Side-chain swaps in a minibinder against a Nocardia family I36 peptidase inhibitor

The starting design was a 90-residue minibinder that rested two helices against its target, a Nocardia protein of peptidase inhibitor family I36. Every structure and outcome described here reflects a computed view of the interface, and none was measured in a laboratory.

Target sequence: MLSIGIAAGGAAFSAAPASALSSYDCPGGTFCGWDGRDGAGNMIVQVNANCVLHDIGNGGAGDQLTSYWNRTRKTVGLYDWMGDHWQLLASVADNKRGTLPHAADKKTDAVQVCI

Starting design: VDNAEEEFREQIRVVEKLIRRIERYMRSGRHEEARRRITHLIQMVRINIKGLEFLIRETPPTSYRGRRYRKLLVKLRRLLDRLEELARQQ

Predicted structure:
């Protein structure tokens, strides 16, 4: 007398652990930015290392950037539009990640790789 | 995939479209709005020129890619000249 058991592998949804598990989720070769601290919250910008200015303020993502990770192998500039010029808020070296200081937090209107 | 050439081409297309919009504002008497848009676009083009110049310095000058980047740089510089002329009309 033989019985065949079917082992149901546990379904893979662990109790939706939230932003902590998605912290700093950024593809290699890109610059990423989030509206939360320490790579958390919504990713509001992801750009390739193509040296073009990416105006995120006109795209509706302006004034939200709080944290970043630069994986581009180039220096990245974060800019605020001051009405007549781009003001550099931060210069982010390759492989740097972190949360912007209060003075620069939620002010970024554009991102450029290759500065 | 390196899409830098395509990204700069798209920037050029966007600038050309915005110049036409600026010219419509000027023809319709909306001079303050035209002035603000000209200022913004000049600064956008200048910073994109710097980015493209950086990219060109990292690219062999005799390569096909290098020649294409230089052609794009010529286009960006012509657009900047056009914008600076529009600014003088304001």

On the binder's first helix, A4, E7, F8 and Q11 covered the target loop from N50 to V52. On the second helix, T39, H40 and Q43 met the target patch formed by W81, D84, H85 and W86. Binder I47 lay among target L53, Y79, W86 and Q112, and binder N48 hydrogen bonded to the backbone of L53. Farther along, binder F54 leaned on target K74 and C114, binder L55 touched target C51, and binder E58 formed a salt bridge with K74. Each trial made one swap in the parent sequence, meaning the best design up to that point.

Trial 1. Predicted binding strength for the T62S variant was level with that of the parent sequence. Position 62 lay in a binder loop, where neither threonine nor serine kept up contact with the target, so the lost methyl group had no evident role at the interface. The parent sequence was retained.

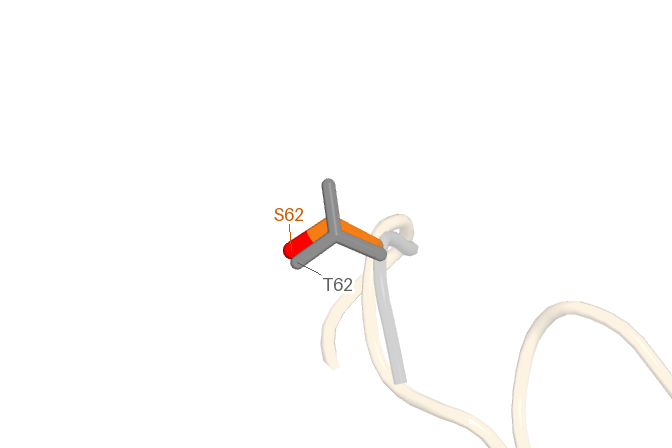
Close-up of T62S, with the old side chain gray and the new one orange; target residues, blue in the close-ups, are too distant to appear here. Throughout, dashed lines are the polar contacts of just the one model drawn; the text counts only contacts that most of the models share.

Trial 2. As a result of Q43E, predicted affinity was neither gained nor lost. On the second helix, glutamine had rested against target W81 and H85, whereas the similarly sized but charged glutamate kept only W81. New contacts of binder T39 with target W81 and binder M44 with target L53 may have offset that loss. The swap was not kept.

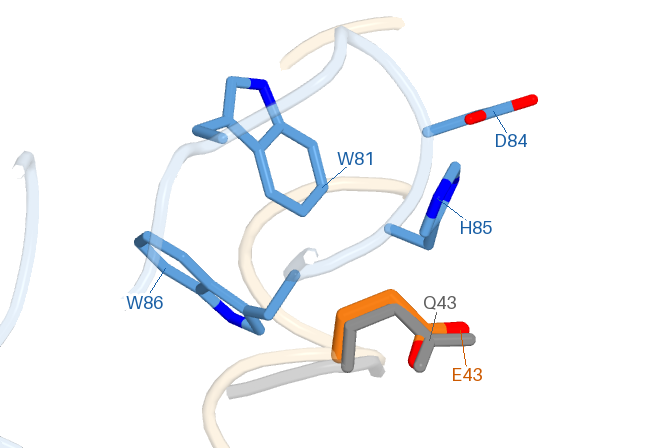
Q43E beside target W81, D84, H85 and W86.

Trial 3. The G51Q variant showed a large loss of predicted affinity. Binder G51, on the second helix, had only grazed target C51 and Q112. The variant could not be placed on the target with confidence, so its contacts were uncertain. Glycine has no side chain, and it probably allowed a close approach that glutamine obstructed. G51 stayed.

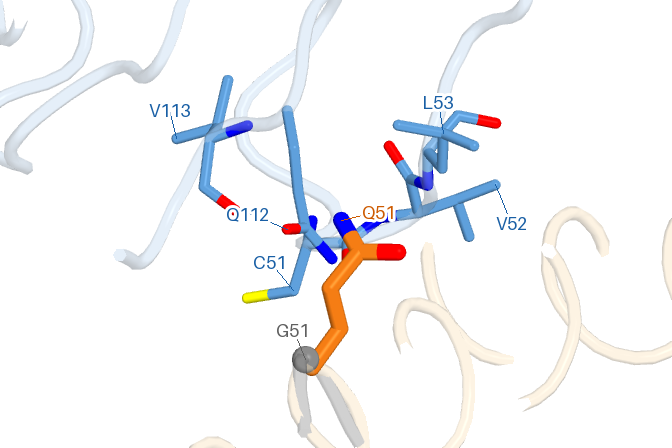
G51Q laid onto the earlier design's pose, with target C51, V52, L53, Q112 and V113.

Trial 4. The F54M variant was predicted to bind far less strongly than the parent sequence. The phenylalanine ring had lain against target K74 and C114, while methionine only brushed C114 and I115. A flexible chain apparently could not replace the broad ring, even though binder H40 gained a hydrogen bond to target D55 and binder M44 and N48 settled against target L53. The swap was discarded.

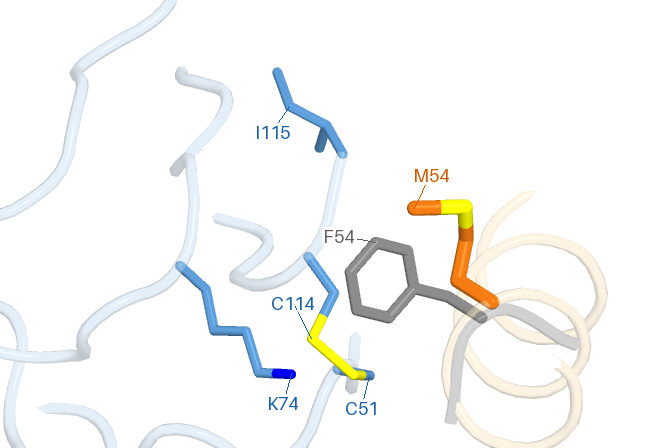
F54M with target C51, K74, C114 and I115.

Trial 5. The next swap was F8Y, and modelled affinity worsened sharply. On the first helix, F8 had covered target C51 and V52. Tyrosine kept V52 but exchanged the packing against C51 for a hydrogen bond to its backbone. A hydroxyl takes up room and must shed water on burial, costs that the new bond may not have repaid. F8 was retained.

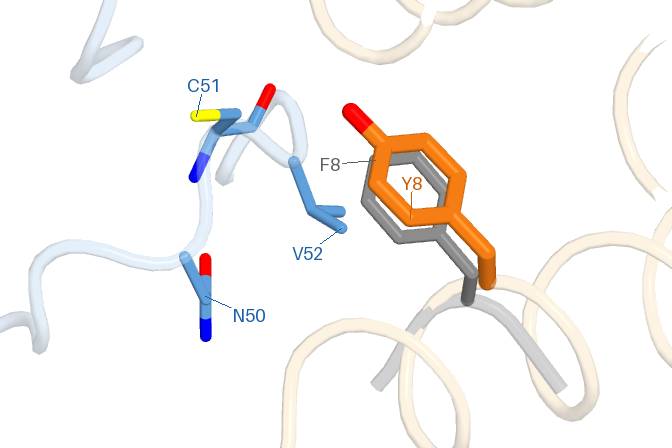
F8Y against target N50, C51 and V52.

Trial 6. Predicted binding strength for the M44N variant was higher than for the parent sequence. Methionine, on the second helix, had made only glancing contact with target L53 and W86. Asparagine fitted against both and hydrogen bonded to W86, while binder H40 gained a hydrogen bond to target D55. The short amide seemed to suit a site that offered polar partners beside nonpolar surface. M44N entered the parent sequence.

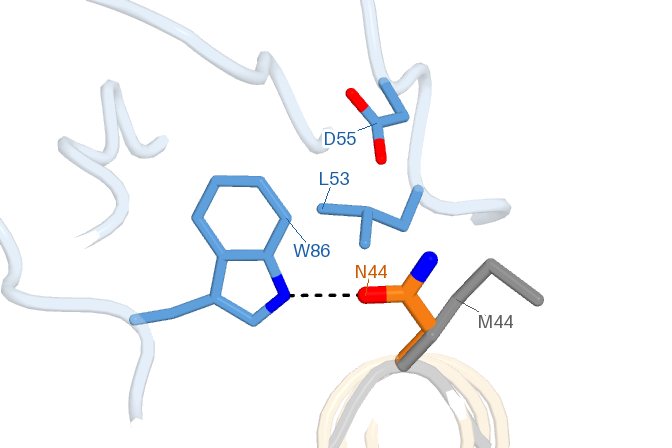
M44N among target L53, D55 and W86.

Trial 7. With N3S, computed affinity was neither gained nor lost. Near the start of the first helix, neither asparagine nor serine engaged the target in a lasting way, which likely explained the indifference. The parent sequence stayed as it was.

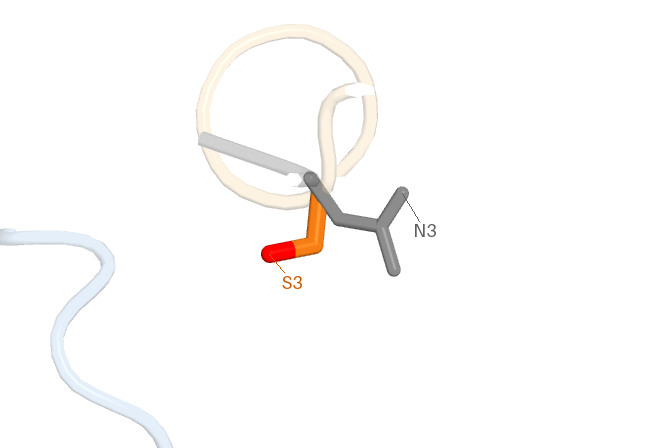
N3S, with no target residue near enough to draw.

Trial 8. Q43E, now made alongside N44, gave predicted affinity on a par with the parent sequence. Glutamate again held target W81 and let go of H85, this time with no contacts gained elsewhere. That suggested the H85 contact contributed little. Q43 remained.

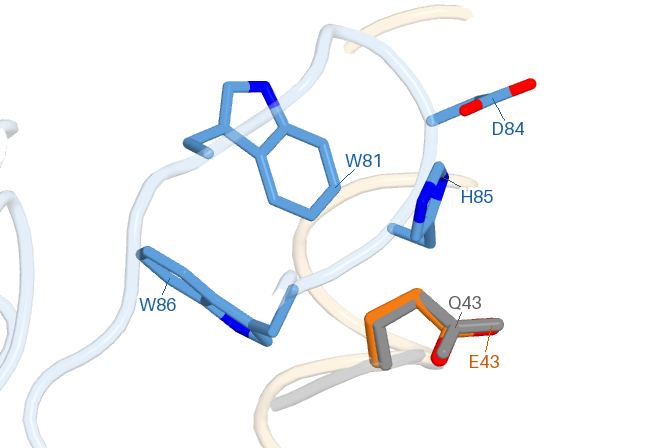
Q43E near target W81, D84, H85 and W86.

Trial 9. The G51V variant was predicted to bind much less strongly than the parent sequence. Glycine's light contact with target C51 and Q112 gave way to a complex with no reliable arrangement. Since a compact nonpolar side chain had now fared as badly as a longer polar one, lack of room seemed a likelier cause than polarity. Glycine was kept.

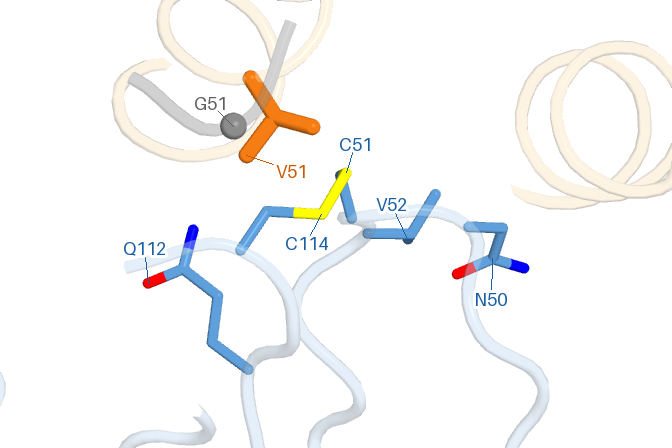
G51V with target N50, C51, V52, Q112 and C114.

Trial 10. F54L came next, and predicted affinity worsened. Leucine reached target I115 but gave up phenylalanine's contacts with K74 and C114. As with methionine, hydrophobic character alone appeared insufficient, perhaps because a flat ring better spanned the lysine's hydrocarbon stem and the nearby cysteine. F54 stayed.

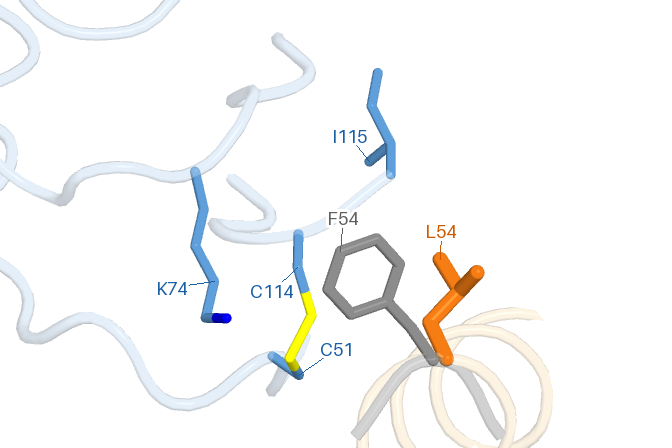
F54L beside target C51, K74, C114 and I115.

Trial 11. Modelled binding strength for the I47L variant was higher than for the parent sequence. Both isomers lay against target L53, Y79 and W86 and made a backbone hydrogen bond with Q112, so the local contacts did not explain the gain. Elsewhere, binder E7 gained hydrogen bonds to target N48 and N50, while binder E58 lost its salt bridge to target K74. Moving the side chain's branch away from the backbone may have let the second helix seat differently. I47L was carried forward with M44N.

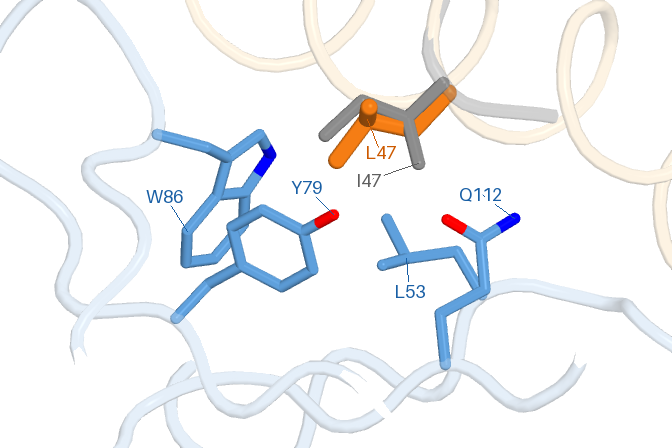
I47L among target L53, Y79, W86 and Q112.

Trial 12. As a result of F54W, predicted affinity was essentially unchanged. Tryptophan preserved the contacts with target K74 and C114 and added one with C51. This supported a preference for an aromatic side chain, although the larger ring brought no clear benefit. Phenylalanine was retained.

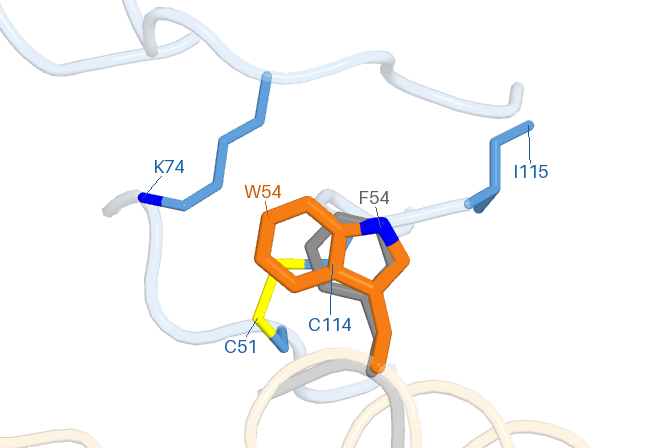
F54W against target C51, K74, C114 and I115.

Trial 13. The E7D variant matched the parent sequence in predicted affinity. On the first helix, glutamate had hydrogen bonded to target N48 and N50. The shorter aspartate kept the charge, along with the bond and packing at N50, but no longer reached N48. That bond appeared dispensable, and the swap was not adopted.

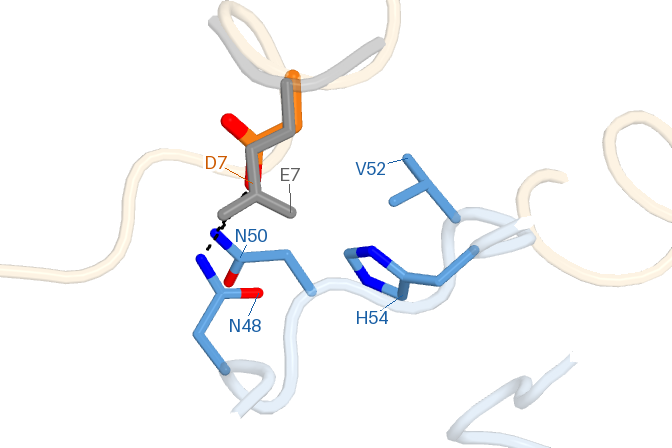
E7D with target N48, N50, V52 and H54.

Trial 14. The E7S variant was expected to bind about as strongly as the parent sequence. Serine also lost the bond to target N48 while still touching and hydrogen bonding to N50. Because serine is neutral, a negative charge seemed unnecessary here. E7 remained.

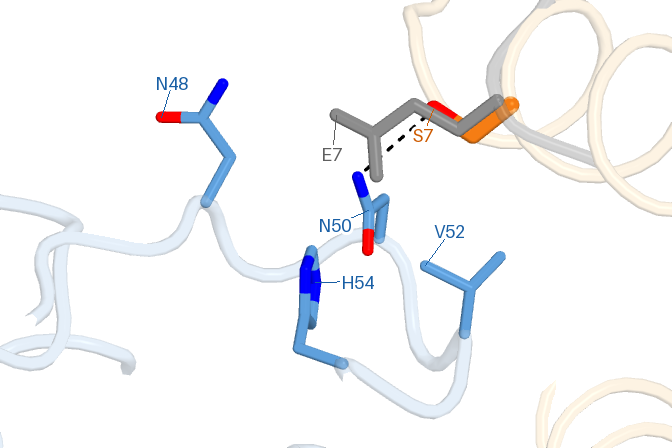
E7S near target N48, N50, V52 and H54.

Trial 15. Q11A followed, and computed affinity was maintained. Glutamine on the first helix had rested on target V52, which alanine scarcely reached. The contact was probably a minor one, perhaps because binder F8 also covered that valine. The parent sequence was unchanged.

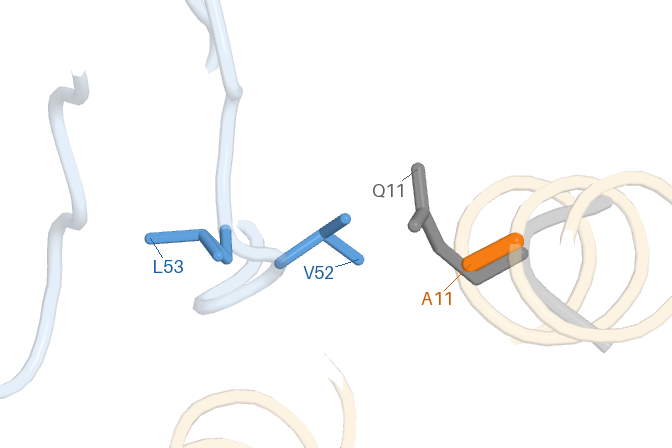
Q11A beside target V52 and L53.

Trial 16. Predicted binding strength for the E7M variant was level with that of the parent sequence. Methionine gave up glutamate's hydrogen bonds and lay against target N50 and V52. Meanwhile, binder N3 hydrogen bonded to N50, and binder E58 regained its salt bridge with target K74. Either these contacts compensated or the original bonds had mattered little. E7 was kept.

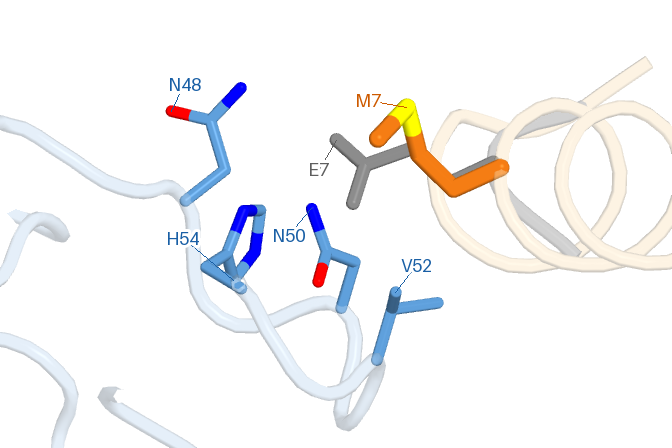
E7M alongside target N48, N50, V52 and H54.

Trial 17. With Q43L, modelled affinity was neither gained nor lost. Leucine, like glutamate, kept target W81 and lost H85. Binder T39 also parted from target D84, and binder L47 from target Y79, while the salt bridge from binder E58 to target K74 returned. The W81 ring appeared to accept polar, charged and nonpolar neighbors alike. The swap was not carried forward.

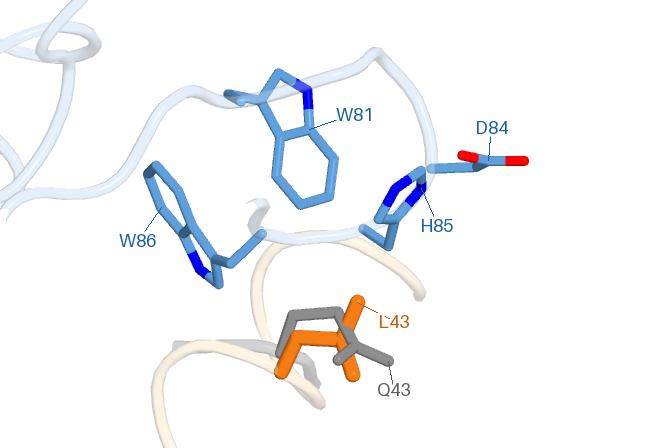
Q43L with target W81, D84, H85 and W86.

The best design overall was M44N+I47L. It was predicted to bind far better than the starting design, and its interface was modelled with confidence.

Final design: VDNAEEEFREQIRVVEKLIRRIERYMRSGRHEEARRRITHLIQNVRLNIKGLEFLIRETPPTSYRGRRYRKLLVKLRRLLDRLEELARQQ

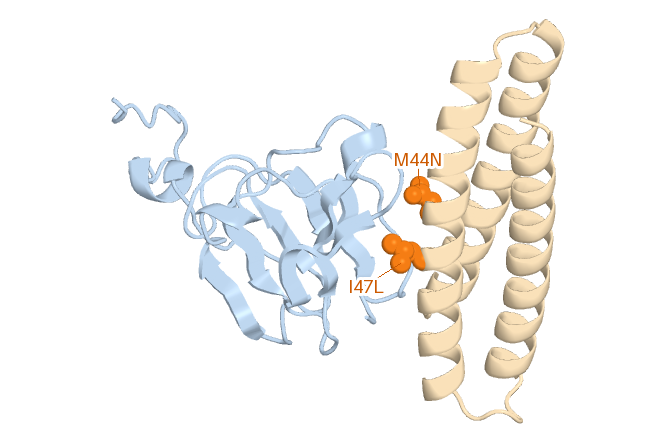
The whole final complex, with the target pale blue, the binder pale orange and the M44N+I47L side chains as orange spheres.

Taken together, the predictions favored a binder whose second helix fitted closely over target L53, Y79 and W86. Leucine was preferred to isoleucine at binder position 47, and asparagine to methionine at 44, where the amide hydrogen bonded to both target D55 and W86 in the final model. Binder H40 and N48 supplied neighboring hydrogen bonds, though neither was tested by a swap. The predictions also favored glycine at binder position 51, an aromatic ring at 54 against target K74 and C114, and phenylalanine at 8 over target C51 and V52. Binder positions 3, 7, 11, 43 and 62 tolerated the swaps tried. The changes to avoid, by the same predictions, were added bulk at 51, a nonaromatic side chain at 54 and a hydroxyl on the ring at 8.